# Interface mutations in a nanobody designed against thioredoxin

The target is thioredoxin from Gammaproteobacteria.

Target sequence: MGIDGERYISGDNMKSLLKFEADWCGPCQQLKPIVKQHISDHPDVVLDTVNVDDPQRADLVVEHGVRAIPTLVLLEDGEVKARHQSTLPAPQLDVFVSQ

Starting nanobody, numbered sequentially along the chain: EVQLQASGGGLVQPGGSLRLSCAASGIIISSIVMSWYRQAPGKQREVVATIYVDGSTKYQDSVEGRFTISRDMAKNTVYLQMNSLKPEDTAVYFCNAIDVANGNLIYWGQGTQVTVSS

Structure prediction before any mutation:
């Protein structure tokens, strides 16, 4: 009985957080535990980590107009709601994602 | 003002060679991560080769062994040596820089056309 309910829920209220980063990026390493904790506390938010060195994900850097790393892009139902350049502390991440 | 000037594209037969150049001004290439990207008609832009601050390199699987990224610090220029060219390599090639010393800001050069056809 739960099969049809899954189709009605998926994608309609989905909040996604795109995180653009690289392994050699110091501020990216500072942001990692902050985002990890936020996602752990908010299971309704889907994290997609985009490594700028990944050949198969490079077009996302262009698509989202990423001008620096780290960059966070907040999506709701596939539409860009907000973006943020640089690292940020946990309270500011909470505000950013709540938009 | 940061500028990346890509050049060296052209028409070449299959099996031929070209060398692309990306001359940088307004930044010093020893402090940046430089990449070559390409975009074929109707396809998404993809990274082809990267040279990191420490001089190490990474290549897309389809070009490894045929392409070599290198840099000349005296000329503040990054190169892409392209050997054994195939029709599939036909694309506009762009250089890209990430300035590690200045906020990891990302810069793009204008493209240079590479056409491989018989």
């Amino acid at each position: 009985m739960g099969i049809d309910g899954e189709r009605y829920i998926s994608g309609d209220n989905m909040k996604s957080l795109l995180k653009f980063e690289a392994d050699w990026c110091g501020p990216c390493q500072q942001l990692k535990p902050i985002v990890k904790q936020h996602i752990s506390d908010h299971p309704d938010v889907v994290l997609d980590t985009v490594n700028v060195d990944d050949p198969q994900r490079a077009d996302l850097v262009v698509e989202h107009g990423v001008r620096a790393i780290p960059t966070l892009v907040l999506l709701e139902d596939g539409e860009v709601k907000a973006r943020h350049q640089s690292t940020l502390p946990a309270p500011q991440l909470d505000v950013f994602v709540s938009q | 003002e940061v500028q990346l000037q890509a050049s060296g594209g052209g028409l070449v037969q299959p099996g031929g060679s070209l060398r692309l150049s990306c001359a940088a001004s307004g930044i010093i290439i020893s402090s940046i991560v430089m990449s070559w990207y390409r975009q074929a008609p109707g396809k998404q832009r993809e990274v082809v080769a990267t040279i990191y601050v420490d001089g190490s390199t990474k290549y897309q699987d389809s070009v490894e062994g045929r392409f070599t990224i290198s840099r000349d610090m005296a000329k503040n220029t990054v190169y892409l040596q392209m050997n054994s060219l195939k029709p599939e390599d036909t694309a506009v090639y762009f250089c890209n820089a990430i300035d590690v010393a200045n906020g990891n800001l990302i810069y793009w050069g204008q493209g240079t056309q590479v056409t491989v056809s018989s």

All structures and changes in binding described here are computed predictions, not measurements.

## Contacts around target Trp24

Round 1 introduces Val33→Leu + Ile98→Leu in the binder's CDR1 and CDR3 loops, where both original residues rest against target Trp24. Modelled binding drops, and the starting design remains the parent sequence. The variant cannot be placed reliably on the target. The indole ring may pack better with β-branched neighbors than with leucine, but the two mutations are not separated.

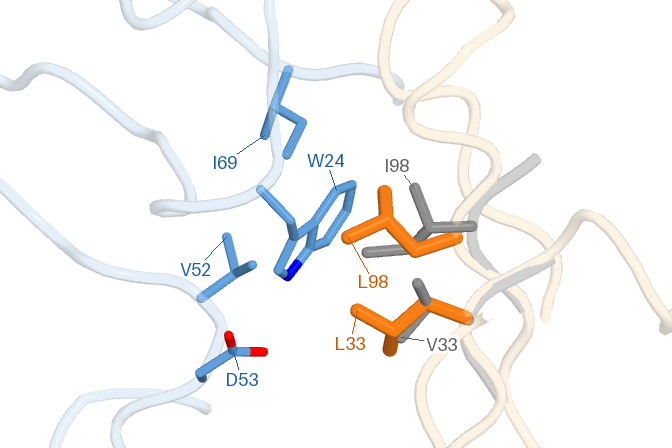
Val33→Leu + Ile98→Leu overlaid on the parent pose, with old side chains gray, new ones orange, and target Trp24, Val52, Asp53 and Ile69 blue. Only one of the repeated predictions is pictured each time, with dashes for its possible hydrogen bonds; the text follows the consensus of the predictions, so the two can differ.

Round 2 makes Ile98→Val alone, shortening a side chain that touches target Trp24. Versus the parent sequence, the variant is predicted to be the weaker binder. Its contacts are uncertain. Since valine keeps the β-branch, the full reach of isoleucine probably matters.

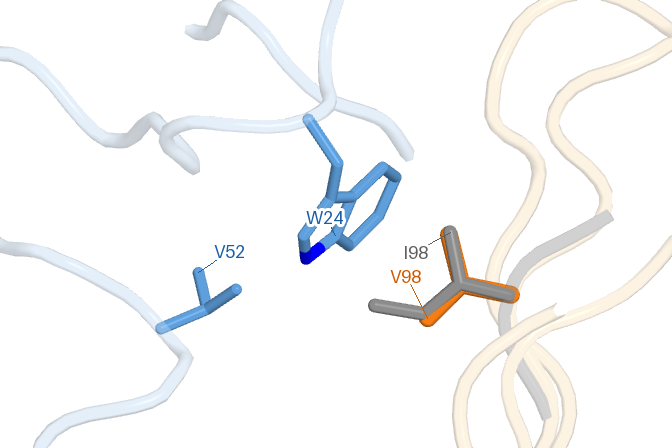
Ile98→Val overlaid on the parent pose, beside target Trp24 and Val52.

Round 3 tests Tyr52→Asp in CDR2, where the tyrosine lies against target Trp24 and Asp53 and hydrogen-bonds to the latter. The mutation is expected to render the binder less potent than the parent sequence. No dependable complex emerges. Aspartate removes the ring and brings a negative charge near the target's carboxylate, either of which could be costly.

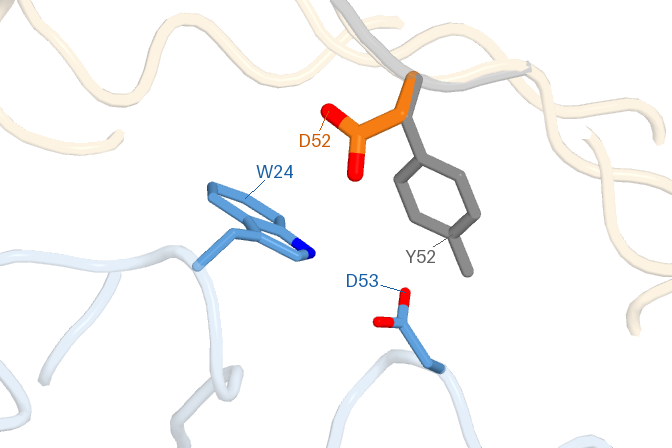
Tyr52→Asp overlaid on the parent pose, beside target Trp24 and Asp53.

## CDR3 along target Val66 to Ile69

Round 4 makes Ile106→Val. The isoleucine contacts target Val66, Arg67 and Ala68, and its backbone hydrogen-bonds to that of Arg67. Predicted affinity is compromised. The binding geometry is unresolved, but the shorter side chain plausibly covers less of this nonpolar patch.

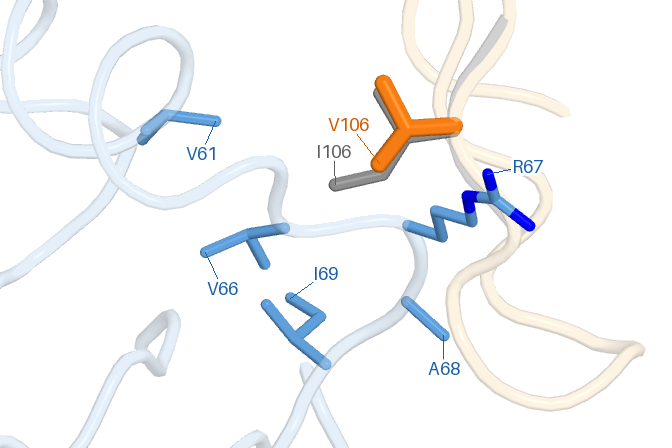
Ile106→Val overlaid on the parent pose, with target Val66, Arg67 and Ala68.

Round 5 combines Asn104→Trp + Ile106→Gln. Binder Asn104 touches target Ile69 and hydrogen-bonds to its backbone through both main chain and side chain, while Ile106 covers target Val66 to Ala68. With this pair, modelled binding appears diminished. No reliable pose is found. A polar glutamine may suit the patch poorly, although the tryptophan could also contribute.

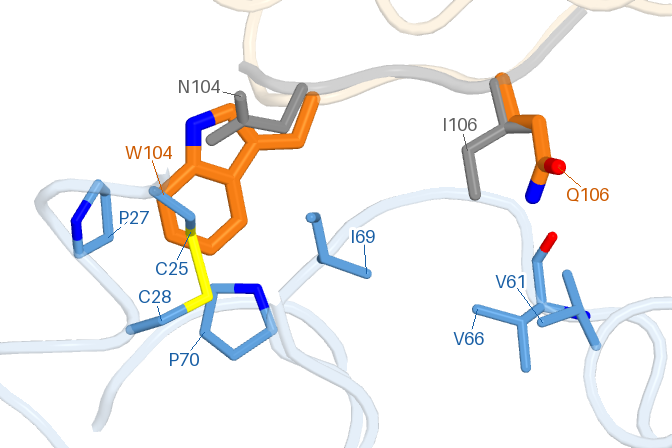
Asn104→Trp + Ile106→Gln overlaid on the parent pose, near target Cys25, Pro27, Val66 and Ile69.

Round 6 tries Gly103→Trp + Asn104→Leu. The glycine only grazes target Ala68 and Ile69, and the asparagine bonds to the Ile69 backbone. Binding falls in the model, and the new contacts cannot be assigned. Replacing a flexible glycine may strain the loop, and leucine has no side-chain group for hydrogen bonding.

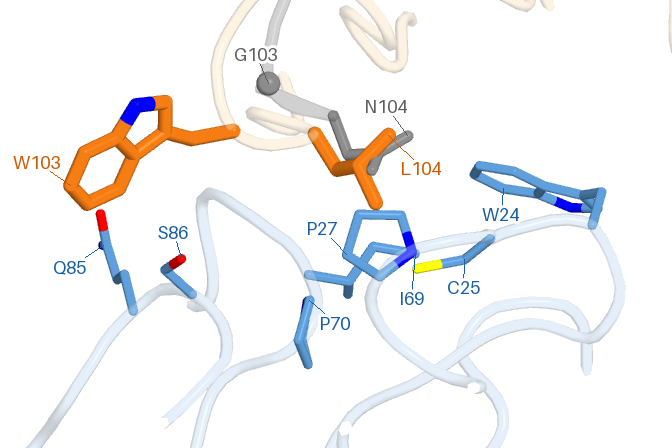
Gly103→Trp + Asn104→Leu, with target Trp24, Pro27, Ile69 and Gln85.

Round 7 makes Asn104→Tyr alone, again replacing the amide that bonds to target Ile69. Versus the parent sequence, this variant is predicted to be a far stronger binder, and it is carried forward. Binder Tyr104 gives up the side-chain bond to target Ile69 but keeps the main-chain bond and the packing, and it reaches target Trp24, Cys25 and Pro27. Binder Ile98 also gains contact with target Ile69. The ring probably helps by bridging two neighboring parts of the target and burying nonpolar surface.

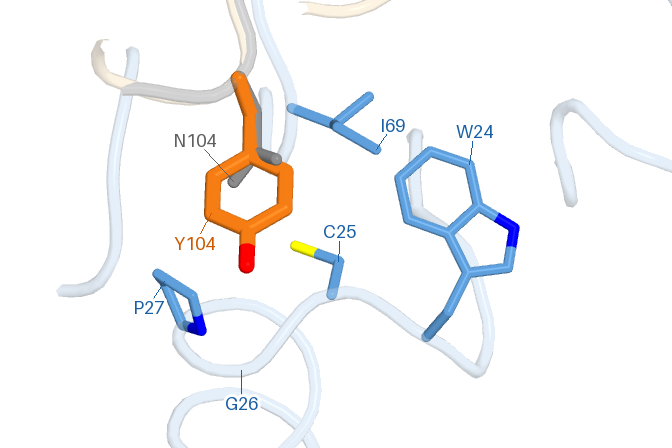
Asn104→Tyr, with target Trp24, Cys25, Gly26, Pro27 and Ile69.

## CDR3 and CDR1 across the target's Trp24 and Ile69 loops

Round 8 introduces Val33→Trp + Tyr104→Lys. Both original residues touch target Trp24, and the tyrosine also meets Cys25, Pro27 and Ile69. The pair is predicted to make the binder far less potent. No trustworthy arrangement results. Lysine is probably a poor substitute for a flat ring, and tryptophan may crowd the space that valine fills.

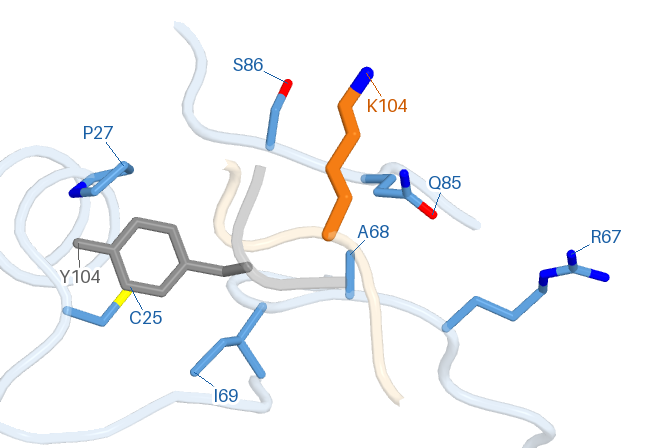
Tyr104→Lys overlaid on the parent pose, near target Cys25, Pro27 and Ile69.

Round 9 tests Tyr104→Trp + Ile106→Ser, altering the bridge between target Trp24 and Ile69 and the contact with target Val66 to Ala68. Computed affinity is severely compromised, and the variant has no well-defined pose. Serine offers little nonpolar surface, and the larger ring may fit differently. Tryptophan at binder position 104 again accompanies a mutation at 106, so its own effect is unknown.

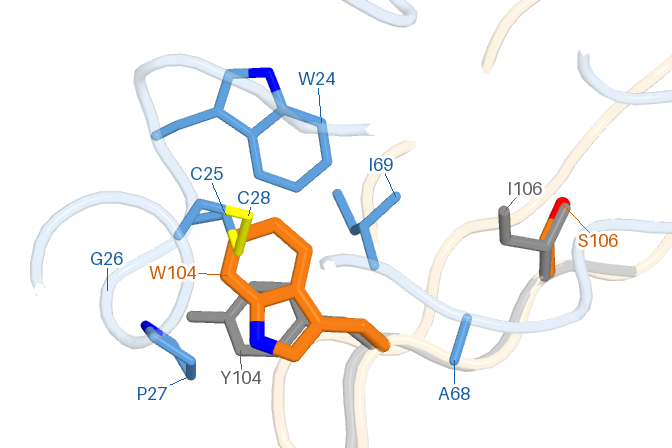
Tyr104→Trp + Ile106→Ser overlaid on the parent pose, with target Trp24, Pro27, Ala68 and Ile69.

Round 10 changes the same two contacts through Tyr104→Thr + Ile106→Trp. In their presence, predicted binding appears greatly diminished. The interface cannot be modelled with confidence. Threonine may be too short to span the target's loops, while tryptophan may be too bulky for the isoleucine site.

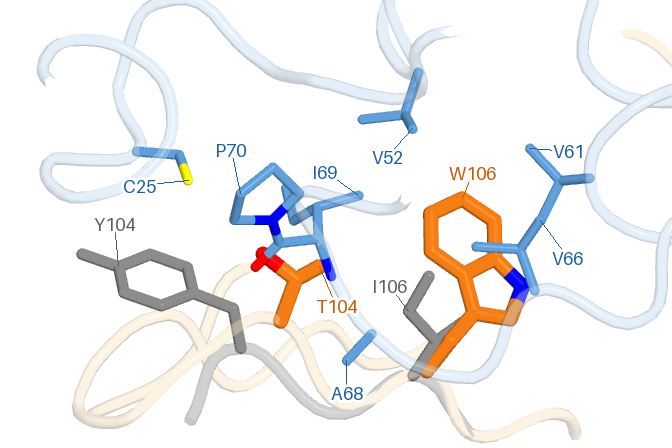
Tyr104→Thr + Ile106→Trp overlaid on the parent pose, near target Cys25, Val61, Val66 and Ile69.

Round 11 tries Gly103→Arg + Ile106→Arg, replacing a glycine that brushes target Ala68 and Ile69 and the isoleucine lying along Val66 to Ala68. Modelled binding drops sharply, with no settled placement. A positive charge on a largely nonpolar patch beside target Arg67 is a plausible cause, as is the loss of glycine's flexibility.

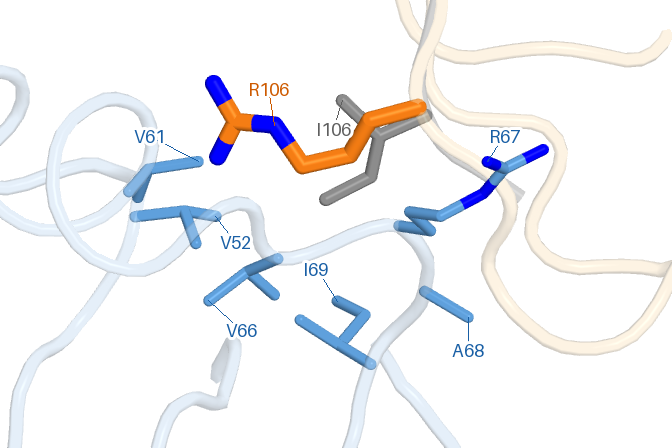
Ile106→Arg overlaid on the parent pose, with target Val61, Val66, Arg67 and Ala68.

Round 12 makes Val100→Ile + Ile106→Val. The original valine contacts target Trp24, and the original isoleucine contacts target Val66 to Ala68. Against the parent sequence, the variant is predicted to be much the weaker binder. Binder Ile100 still touches target Trp24. Binder Val106 keeps its backbone bond and its contacts with target Arg67 and Ala68, but no longer reaches Val66. Together with round 4, this suggests that the Val66 contact matters, without excluding a cost at position 100.

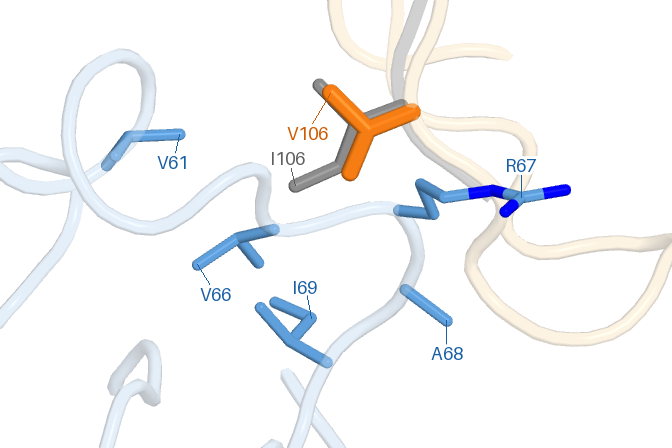
Ile106→Val, with target Val61, Val66, Arg67, Ala68 and Ile69.

Round 13 pairs Val33→Phe + Tyr104→Thr, at two positions that share target Trp24, with the tyrosine extending to Cys25, Pro27 and Ile69. These mutations are expected to leave the binder far less potent. Their contacts remain undetermined. A ring at binder position 33 apparently cannot make up for the one removed at 104, and may itself be too large.

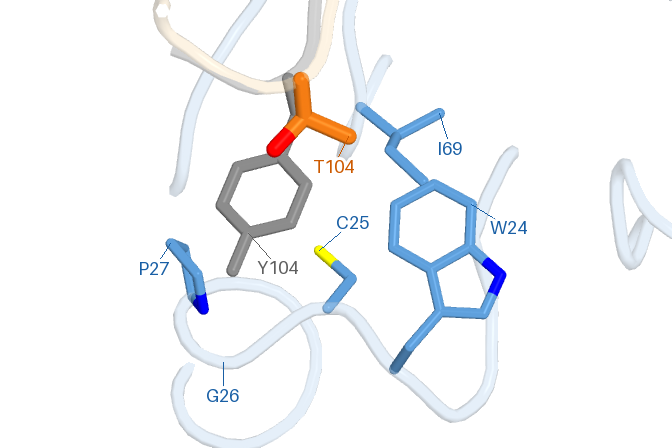
Tyr104→Thr, with target Trp24, Cys25, Gly26, Pro27 and Ile69.

Round 14 introduces Tyr104→Arg + Ile106→Leu, replacing the ring between target Trp24 and Ile69 and the side chain against target Val66 to Ala68. Predicted affinity is heavily compromised, and no convincing pose is obtained. Arginine would bring charge onto a nonpolar surface, while leucine keeps the volume of isoleucine but shifts its branch. Either could disturb the fit.

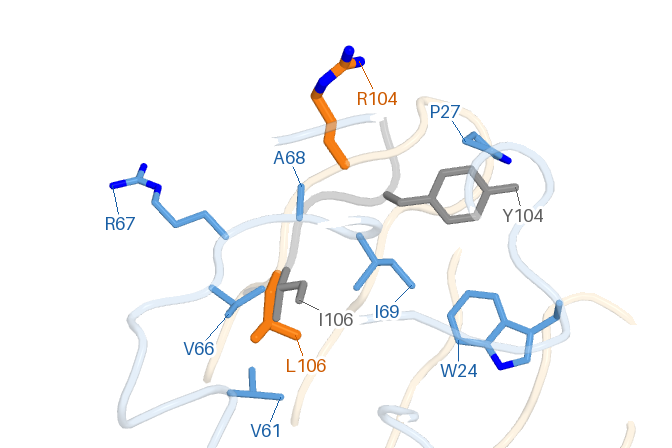
Tyr104→Arg + Ile106→Leu overlaid on the parent pose, near target Trp24, Pro27, Val66 and Ile69.

Round 15 tests Tyr104→Asn + Leu105→Ala. The tyrosine contacts target Trp24, Cys25, Pro27 and Ile69, whereas the leucine only skims target Arg67, Ala68 and Gln85. With both mutations, computed binding appears much reduced. Binder Asn104 recovers its side-chain bond to target Ile69 but loses the ring's other partners, and binder Ile98 loses its contact with Ile69. Binder Ala105 stays marginally in touch with target Arg67 and Ala68. This mirrors round 7, so removing the tyrosine probably explains most of the decline.

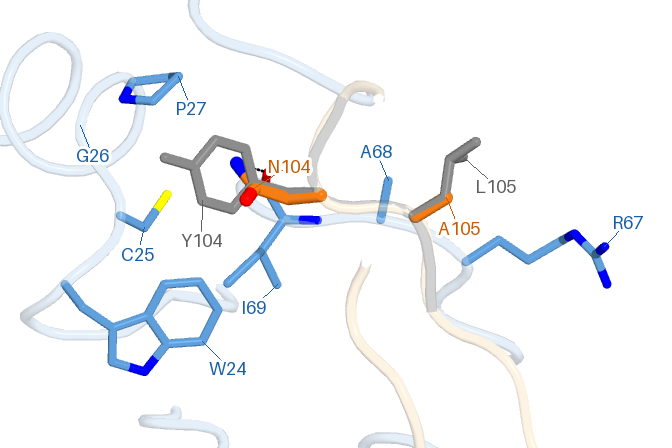
Tyr104→Asn + Leu105→Ala, with target Trp24, Pro27, Arg67 and Ile69.

## CDR2 at target Asp53

Round 16 makes Tyr52→His + Lys58→Leu. In the parent sequence, the tyrosine rests on target Trp24 and hydrogen-bonds to target Asp53, which the lysine scarcely reaches. Modelled binding rises, and both mutations join the parent sequence. Binder His52 preserves both of the tyrosine's interactions, and Leu58 now sits against target Asp53. The gain may come from this added packing, from the more compact ring, or from both.

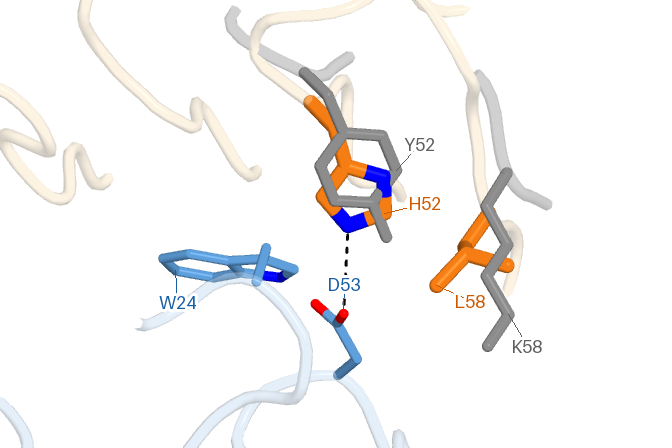
Tyr52→His + Lys58→Leu, with target Trp24 and Asp53.

## The margins of the interface

Round 17 introduces Ile28→Thr + Ile32→Ser in CDR1, where neither isoleucine makes lasting contact with the target. Versus the parent sequence, the variant is predicted to be the stronger binder, and both mutations are kept. The new residues make no lasting contact either, so contacts do not explain the result. Smaller polar side chains might suit the loop's conformation or its exposure to solvent.

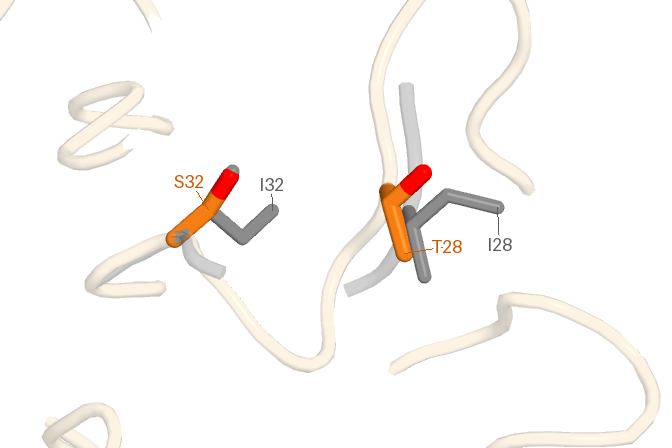
Ile28→Thr + Ile32→Ser, with no target residue close enough to be drawn.

Round 18 tries Leu58→Phe + Leu105→Thr. Binder Leu58 lies against target Asp53, and binder Leu105 lightly brushes target Arg67, Ala68 and Gln85. The pair is predicted to render the binder far less potent, and it is not retained. Binder Phe58 contacts target Pro55 instead of Asp53, while Thr105 grazes only target Arg67 and Ala68. The shifted packing may be responsible, although an effect of threonine on CDR3 cannot be excluded.

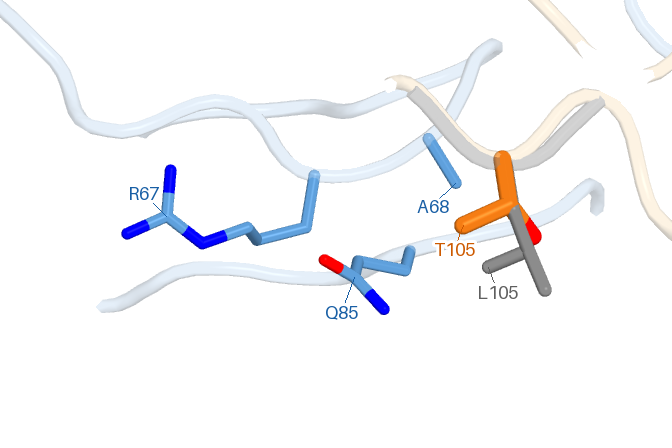
Leu105→Thr, with target Arg67, Ala68 and Gln85.

## The whole interface

The best design is the one from round 17. It carries Ile28→Thr + Ile32→Ser + Tyr52→His + Lys58→Leu + Asn104→Tyr, has a confidently modelled interface, and is predicted to bind far better than the starting nanobody.

Final sequence: EVQLQASGGGLVQPGGSLRLSCAASGITISSSVMSWYRQAPGKQREVVATIHVDGSTLYQDSVEGRFTISRDMAKNTVYLQMNSLKPEDTAVYFCNAIDVANGYLIYWGQGTQVTVSS

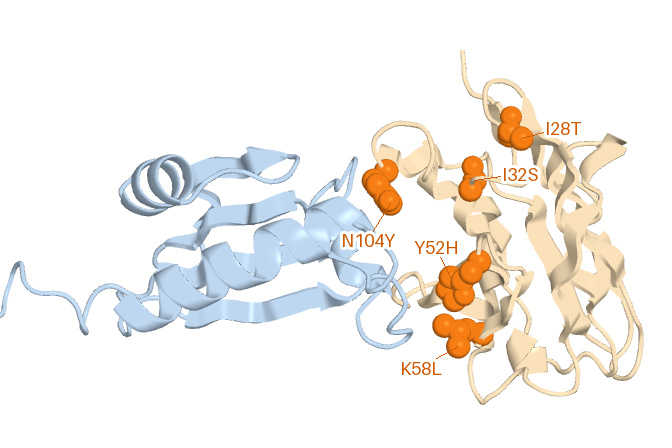
The final complex, with the target pale blue, the binder pale orange, and side chains that differ from the start as orange spheres.

The predictions favor a CDR3 that pairs its backbone with target Arg67 and Ile69 while covering the adjacent nonpolar surface. Tyrosine at binder position 104 gives the clearest gain. It spans target Trp24, Cys25, Pro27 and Ile69, and in the final model it also hydrogen-bonds to the backbone of target Gly26. Binder position 106 favors isoleucine, which reaches target Val66 where valine falls short.

Around target Trp24, the predictions favor the binder's β-branched Val33, Ile98 and Val100, although only position 98 is tested alone. They also favor a ring at binder position 52 that can hydrogen-bond to target Asp53, with His52 and Leu58 the best combination tried. Outside the contact surface, the polar pair Thr28 and Ser32 is preferred in the binder's CDR1. The unmutated framework completes the interface: binder Tyr37 and Val47 meet target Ala58, Val47 also meets target Pro55, Gln44 hydrogen-bonds to target Asp59, and Arg45 and Trp108 rest against target Val62.

The predictions disfavor shortening binder Ile98 or Ile106, placing aspartate at 52, and giving up Tyr104. Larger residues at 33, replacements for Gly103, charged, polar or bulky residues at 106, and phenylalanine at 58 also accompany weaker predicted binding, but that evidence comes only from paired mutations.